Designing a minibinder against a HEPN AbiU2-like protein

The target is a HEPN AbiU2-like domain-containing protein from Pseudomonadota.

Target sequence: MSEEKLKKLLGRTADLHKAVQTHVCNLNPFEDCRSQVSFQAGLLSLEHATGAFVLINSNLLPSAYALMRPQYESLVRGIWVLHTANDSWVEKLGKPLTVETARRANEGPMLAEMLKGLEASSTAPQGIVGQLKEYRDVTWKALNSYAHGGLHPMARTVSGYPAQLSYDVVRNSNAVVALTTQLLSILTGDPRHMNPVRKLHVEFADCLPIVGYR

Starting binder: MKKLKPIFVFEYNLEEDGEEKAKEVEKKVKEIVEKYKGKYKVELRKHKDEDGYTDFIIRVLLEED

Modelled complex:
Amino acid sequence: MSEEKLKKLLGRTADLHKAVQTHVCNLNPFEDCRSQVSFQAGLLSLEHATGAFVLINSNLLPSAYALMRPQYESLVRGIWVLHTANDSWVEKLGKPLTVETARRANEGPMLAEMLKGLEASSTAPQGIVGQLKEYRDVTWKALNSYAHGGLHPMARTVSGYPAQLSYDVVRNSNAVVALTTQLLSILTGDPRHMNPVRKLHVEFADCLPIVGYR
Amino acid sequence: MKKLKPIFVFEYNLEEDGEEKAKEVEKKVKEIVEKYKGKYKVELRKHKDEDGYTDFIIRVLLEED
Repeated sequence: MSEEKLKKLLGRTADLHKAVQTHVCNLNPFEDCRSQVSFQAGLLSLEHATGAFVLINSNLLPSAYALMRPQYESLVRGIWVLHTANDSWVEKLGKPLTVETARRANEGPMLAEMLKGLEASSTAPQGIVGQLKEYRDVTWKALNSYAHGGLHPMARTVSGYPAQLSYDVVRNSNAVVALTTQLLSILTGDPRHMNPVRKLHVEFADCLPIVGYR
Repeated sequence: MKKLKPIFVFEYNLEEDGEEKAKEVEKKVKEIVEKYKGKYKVELRKHKDEDGYTDFIIRVLLEED
């Protein structure tokens, strides 16, 4: 992988983020608590993606890669809230932030529980569940050495990071951004918002991984 | 006043997903409605855009007591 290809991808990723923000900023989710909580989880996923992208452009790669899991987990939580979470979970997640509710909010289900719930759901779109598992497996396999503080981060400090790793991580992050944008659009209940999502997938195919997106 | 909550939400595109997907979704909505013995509303919204694509969002909304 050449640094030129990575530089081009980063430029295209900036364009993707701008297009997503333009689309998302005017979306209004349906007024029920479940849709609102799902929407907020999707917005948090996009915030993590923006943070990671800023850090990548500042050459702060270990910090950027640490945001990949929160980005992914927030999308999974949004999808899980919409399709699977019972009303008790939706109520807990929808409570206003106070010192007391913040202490209790850390009791949410782990990622593995949410994915198992989605797999078992008779109503969740199973194509999306499969995509979520594939993205997790590809992205986290590449990032495991950073999470454990092993010799790979130290070796990369001495010899630099492989451009291929950054390239793959950014493309996978972009796929999560695109899927999150789709979730946010679906949550409006208005099919007029779906064509802009389709156009994003077509226009930015060069910066997305080669994986089915429907 | 009673609240409506979505218990099923599905998006599809007629041209990309095909008529078979539309039939599959219709069947699933029927199964969901039969399992829920409460008040419900099935909402189907459709939009054909300027590029000729027809997008649907279908929801089953359950009335809370």

All structures here are predicted, and every change in binding is computed from them rather than measured.

1. Problem: Binder Glu16 forms salt bridges with target Arg198 and Arg214, while binder Arg45 pairs with target Asp190 and hydrogen-bonds to the Gly189 backbone. What do E16H and R45K do together? Solution: The variant ranks far worse than the start, which remains the parent. It cannot be placed reliably. Histidine lacks the negative charge and lysine offers fewer hydrogen bonds, so either mutation could be responsible.

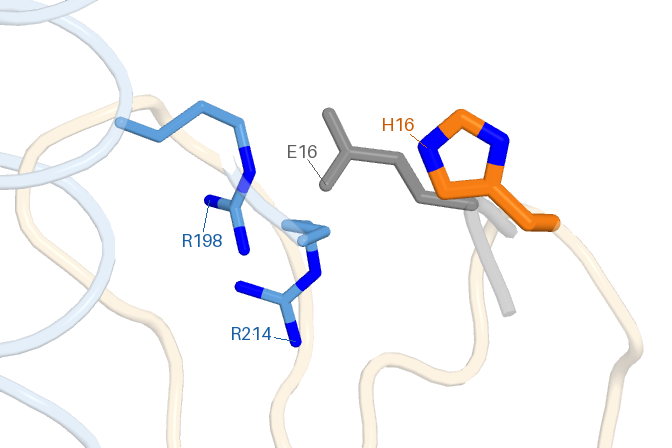
E16H on the parent's pose near target Arg198 and Arg214, with the old side chain gray, the new orange and target residues blue. In every panel, a dashed line is a polar contact in that particular model; the discussion ignores those that don't recur across predictions.

2. Problem: Binder Ile7, in the first strand, has no lasting target contact. How does I7H fare? Solution: It scores far below the parent and is discarded. No dependable binding arrangement emerges. Perhaps the hydrophobic isoleucine supports the strand in a way that polar histidine cannot.

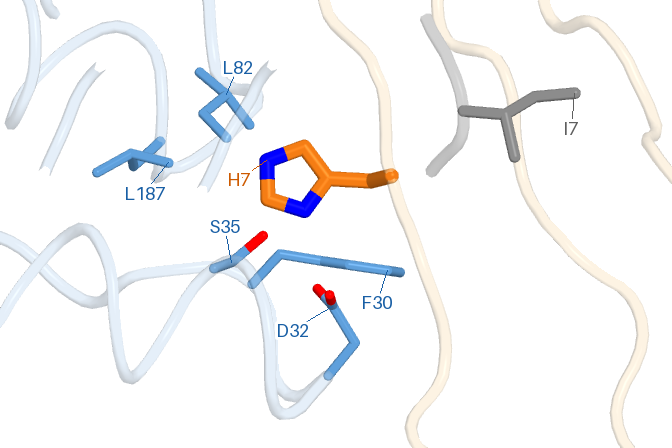
I7H on the parent's pose near target Phe30, Asp32 and Leu82.

3. Problem: Binder Lys46, in the second strand, only grazes target Pro191. What follows from reversing its charge with K46E? Solution: The mutation is predicted to be beneficial and joins the parent. Glutamate grazes the same proline, so contacts do not explain the gain. A better charge balance is one possibility.

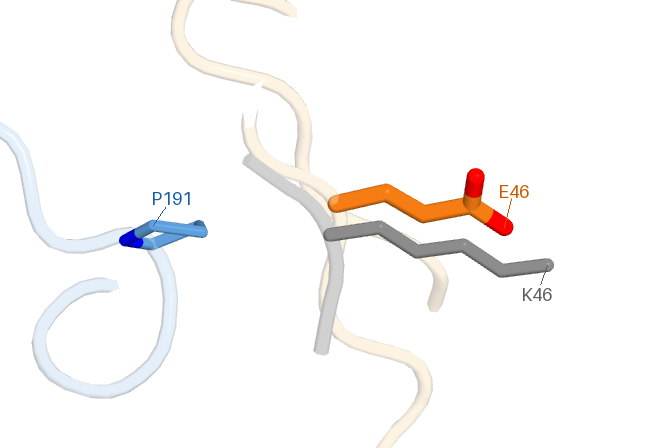
K46E beside target Pro191.

4. Problem: Binder Glu46 now brushes target Pro191. What if E46F puts an aromatic ring there? Solution: The variant ranks far worse, so glutamate stays. Phenylalanine finds no stable partner, the binder shifts, and its Asp49 loses a hydrogen bond to target Asn195. This position may influence how the strand sits.

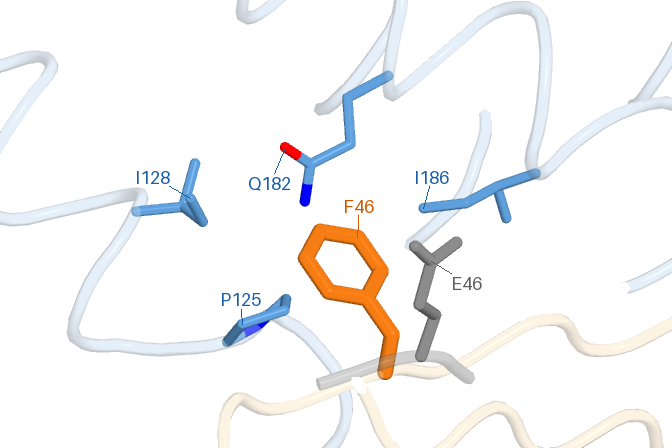
E46F, with the parent laid onto the new pose, and target Pro125, Ile128, Gln182 and Ile186.

5. Problem: Binder Glu11 touches target Ile186 and Met194 and pairs with Arg214. Binder Ile57, in the third strand, covers target Ile186, Gly189 to Pro191, and Met194. What do E11F and I57V bring? Solution: The variant is expected to be a far weaker binder and is dropped. Its placement is uncertain. Losing a charge, adding a ring or shortening a central side chain could each contribute.

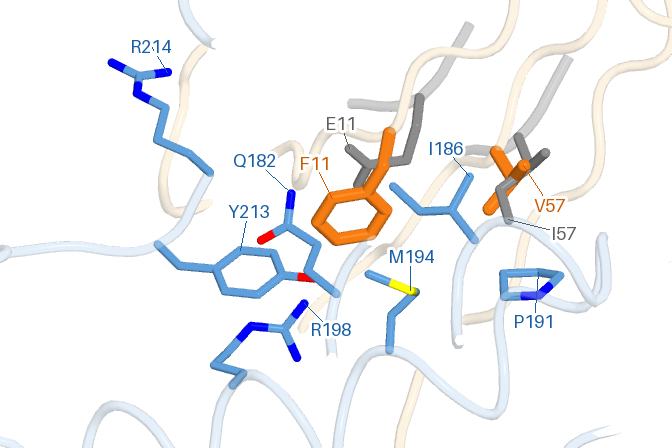
E11F and I57V near target Ile186, Pro191, Met194 and Arg214.

6. Problem: Binder Asp17 reaches from a loop to form a salt bridge with target Arg214. What does D17Y do? Solution: It scores far below the parent and is rejected. Tyrosine makes no persistent contact, and binder Phe10 leaves target Thr123, although binder Leu61 gains target Phe30. The missing charge pair is the likely cost.

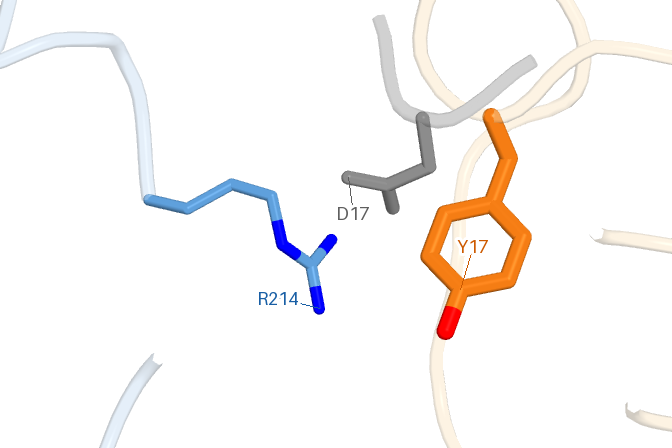
D17Y beside target Arg214.

7. Problem: Binder Val9 rests against target Leu82, and binder Ile57 against the target patch around Ile186 and Pro191. How do V9E and I57R fare? Solution: The pair is predicted to be strongly deleterious and is dropped. No trustworthy complex results. Burying charge against largely nonpolar surfaces is probably costly, though neither mutation is tested alone.

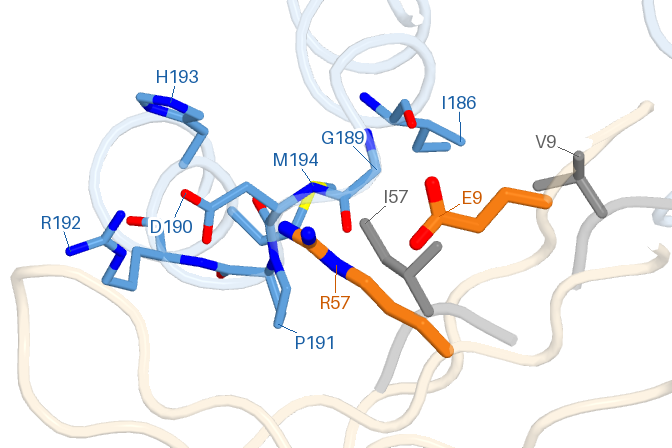
I57R and V9E on the parent's pose, with target Ile186, Asp190, Pro191 and Met194.

8. Problem: Binder Pro6 touches target Phe30 and Asp32, and binder Val9 touches target Leu82. What comes of P6L and V9T? Solution: The variant ranks better and becomes the parent. Binder Leu6 contacts target Asp32 and Arg34, with a backbone hydrogen bond to the latter, while binder Thr9 retains target Leu82. Replacing proline frees a backbone NH, which may help, but the mutations cannot be credited separately.

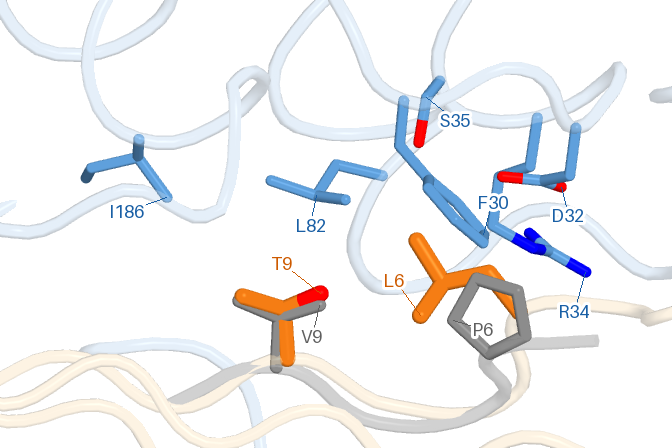
P6L and V9T near target Phe30, Asp32, Arg34 and Leu82.

9. Problem: Binder Tyr12, in the first strand, has no regular target partner. What does Y12R change? Solution: It ranks far worse, so tyrosine stays. Arginine finds no partner either, and binder Phe10 and Lys28 lose contacts with target Thr123 and Ser122, respectively. The ring may brace the binder's own fold.

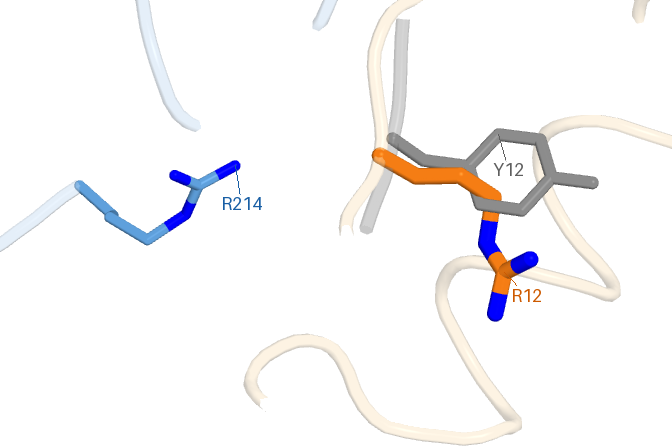
Y12R near target Arg214.

10. Problem: Binder Lys5 and Asp17 form salt bridges with target Asp87 and Arg214, respectively. What happens with K5H and D17Y? Solution: The variant scores below the parent and is set aside. Histidine still touches target Asp87, but both bridges disappear. Round 6 suggests that D17Y could account for the loss, leaving the effect of K5H unclear.

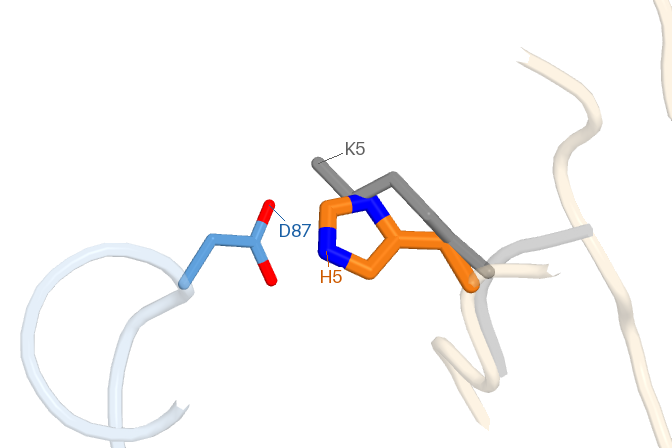
K5H beside target Asp87.

11. Problem: Binder Asp17 pairs with target Arg214, and binder Ile57 covers the target patch around Ile186 and Pro191. How do D17V and I57M compare? Solution: Together they rank far worse and are discarded. Methionine reaches the same residues as isoleucine, whereas valine loses target Arg214. The broken salt bridge is again suspect, though methionine may also fit less well.

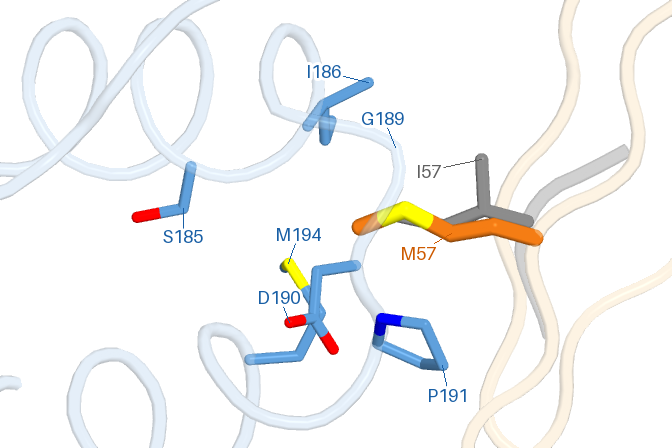
I57M near target Ile186, Gly189, Pro191 and Met194.

12. Problem: Binder Phe10 lies against target Thr123, while binder Tyr40, in a loop, has no lasting target contact. What do F10E and Y40G do? Solution: The variant is expected to be a stronger binder and becomes the parent. Binder Glu10 meets target Pro125, and binder Gly40 stays uninvolved. Binder Leu4, Ile32 and Arg45 gain contacts with target Phe30, Thr123 and Gly189, respectively. Either mutation might help the binder settle.

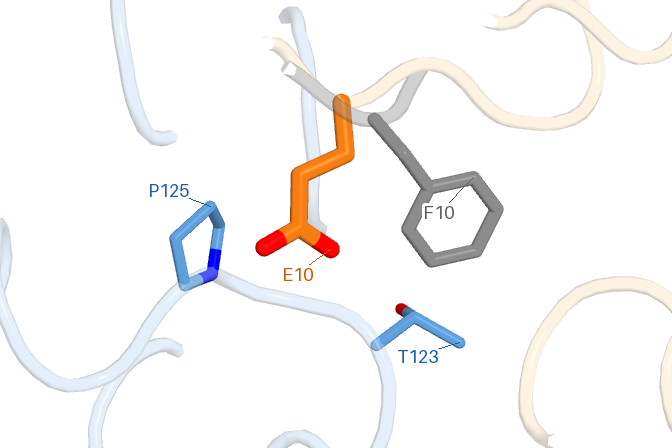
F10E near target Thr123 and Pro125.

13. Problem: Binder Ile57 now touches target Ile186 and Gly189 to Pro191. What is the effect of I57T? Solution: It is predicted to be strongly deleterious, so isoleucine stays. Threonine hydrogen-bonds to the target's Gly189 backbone but loses Ile186 and Asp190, and binder Arg45 loses its salt bridge. The new bond apparently cannot replace hydrophobic bulk.

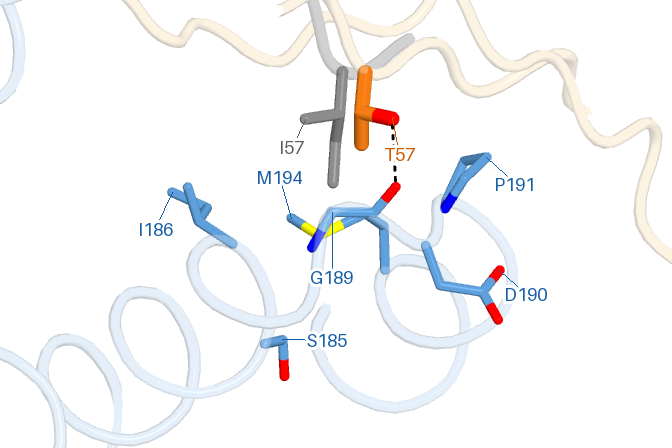
I57T near target Ile186, Gly189, Asp190 and Pro191.

14. Problem: Binder Leu6 touches target Asp32 and hydrogen-bonds through its backbone to Arg34, while binder Glu11 lies on target Ile186 and Met194. What about L6H with E11L? Solution: The pair ranks worse and is dropped. Binder Leu11 keeps the glutamate's contacts, but binder His6 moves to target Leu82, which binder Thr9 loses. This rearrangement may be the cost, although E11L could contribute.

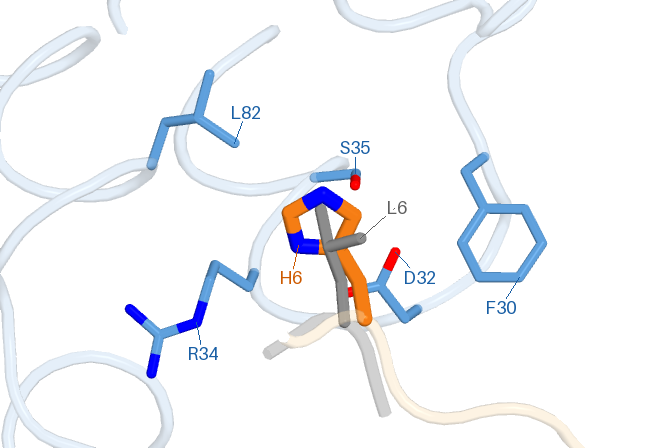
L6H near target Asp32, Arg34 and Leu82.

15. Problem: Binder Glu10 touches target Pro125, and binder Asp49 hydrogen-bonds to target Asn195 and pairs with Arg198. What follows from E10Y and D49N? Solution: The pair is predicted to be roughly neutral, and the parent stands. Tyrosine still meets target Pro125, and asparagine keeps the hydrogen bond without the salt bridge. That bridge seems dispensable, unless tyrosine compensates.

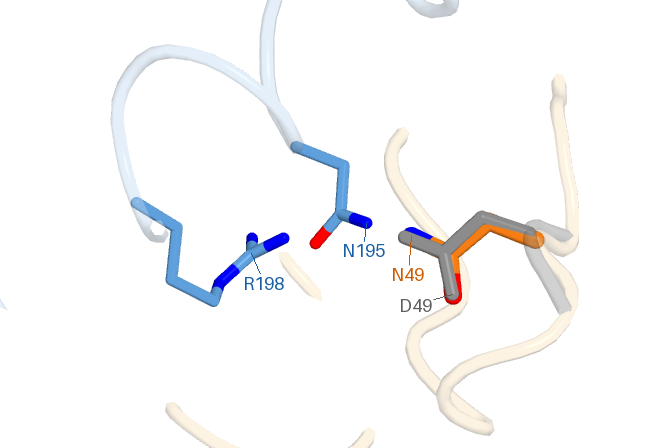
D49N near target Asn195 and Arg198.

16. Problem: Binder Tyr53, in the third strand, leans on target Arg198. How does Y53R fare? Solution: It scores about level with the parent and is not adopted. The new arginine keeps that contact despite the like charges, while binder Asp49 and Asp51 lose hydrogen bonds to target Asn195. Packing gained elsewhere may offset these costs.

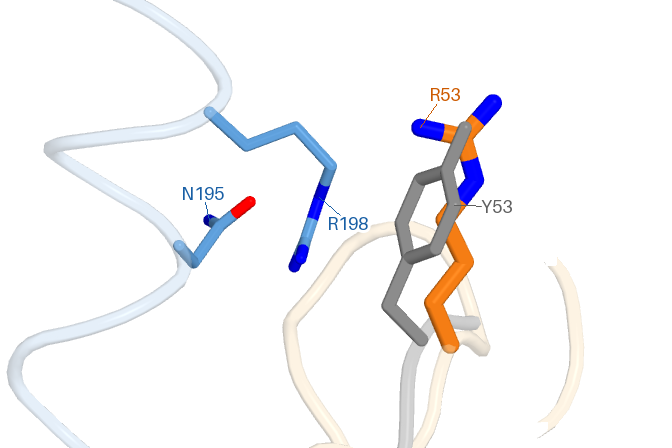
Y53R near target Asn195 and Arg198.

17. Problem: Binder Thr9 and Glu10 touch target Leu82 and Pro125, respectively. What do T9P and E10F produce? Solution: The variant scores far below the parent and is rejected. Proline retains target Leu82, but phenylalanine has no stable partner, and binder Leu4 and Ile32 lose contacts. Since earlier parents carry Phe10, proline disrupting the strand's hydrogen bonding is the likelier cause.

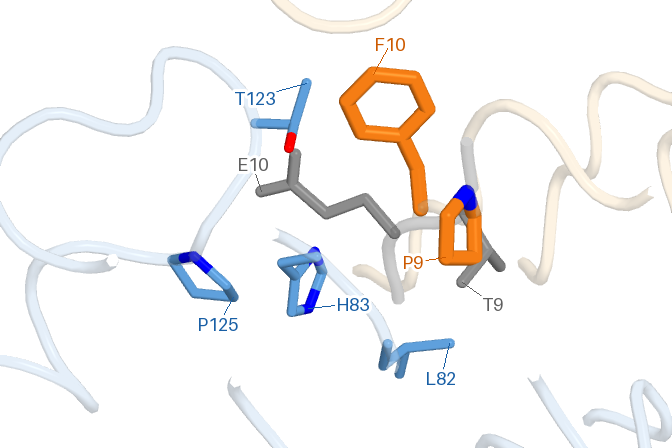
T9P and E10F near target Leu82, His83, Thr123 and Pro125.

18. Problem: Binder Asn13 skims target Arg198, and binder Tyr53 rests against it. What results from N13T and Y53I? Solution: The variant ranks about the same, and the parent is retained. Both replacements preserve those contacts, although binder Glu16 loses its bridge to target Arg198. With round 16, this suggests that position 53 needs no aromatic ring.

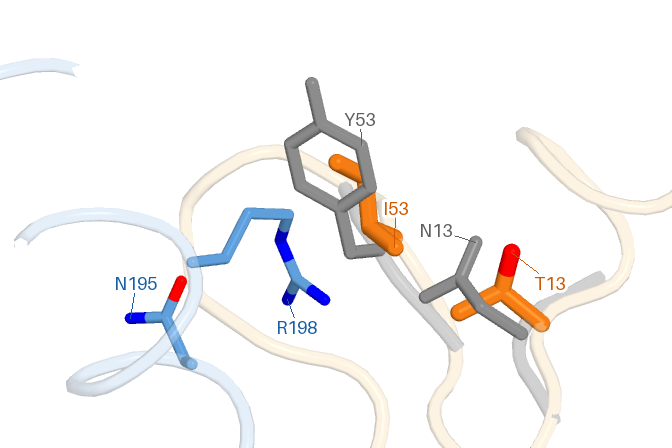
N13T and Y53I near target Asn195 and Arg198.

The best design comes from round 12 and carries P6L, V9T, F10E, Y40G and K46E. It ranks far better than the start, and its interface is predicted with confidence.

Final binder: MKKLKLIFTEEYNLEEDGEEKAKEVEKKVKEIVEKYKGKGKVELREHKDEDGYTDFIIRVLLEED

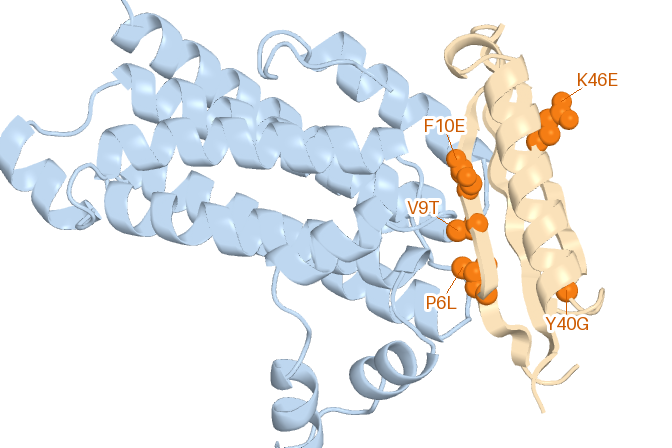
The final complex, with the target pale blue, the binder pale orange and side chains that differ from the start as orange spheres.

What does this target want? The predictions favor hydrophobic isoleucine at binder position 57, against target Ile186 and Gly189 to Pro191, with binder Arg45 pairing with target Asp190 alongside. They favor acidic binder residues facing the target's basic Arg198, Lys199 and Arg214. Binder Glu16, Asp49, Asp51 and Asp55 supply the final salt bridges there, and every variant replacing Asp17 ranks worse, although its own bridge is absent from the final model.

Along the first strand, the favored binder has Lys5 opposite target Asp87, Leu6 with its backbone bonded to target Arg34, and a small branched residue at position 9 against target Leu82. Glutamate is preferred at binder position 46, while positions 10, 49 and 53 appear more tolerant. The predictions argue against polar residues at binder position 57 and, less certainly, charge or proline at position 9. They also favor keeping binder Ile7 and Tyr12, which seem to matter even without a lasting hold on the target.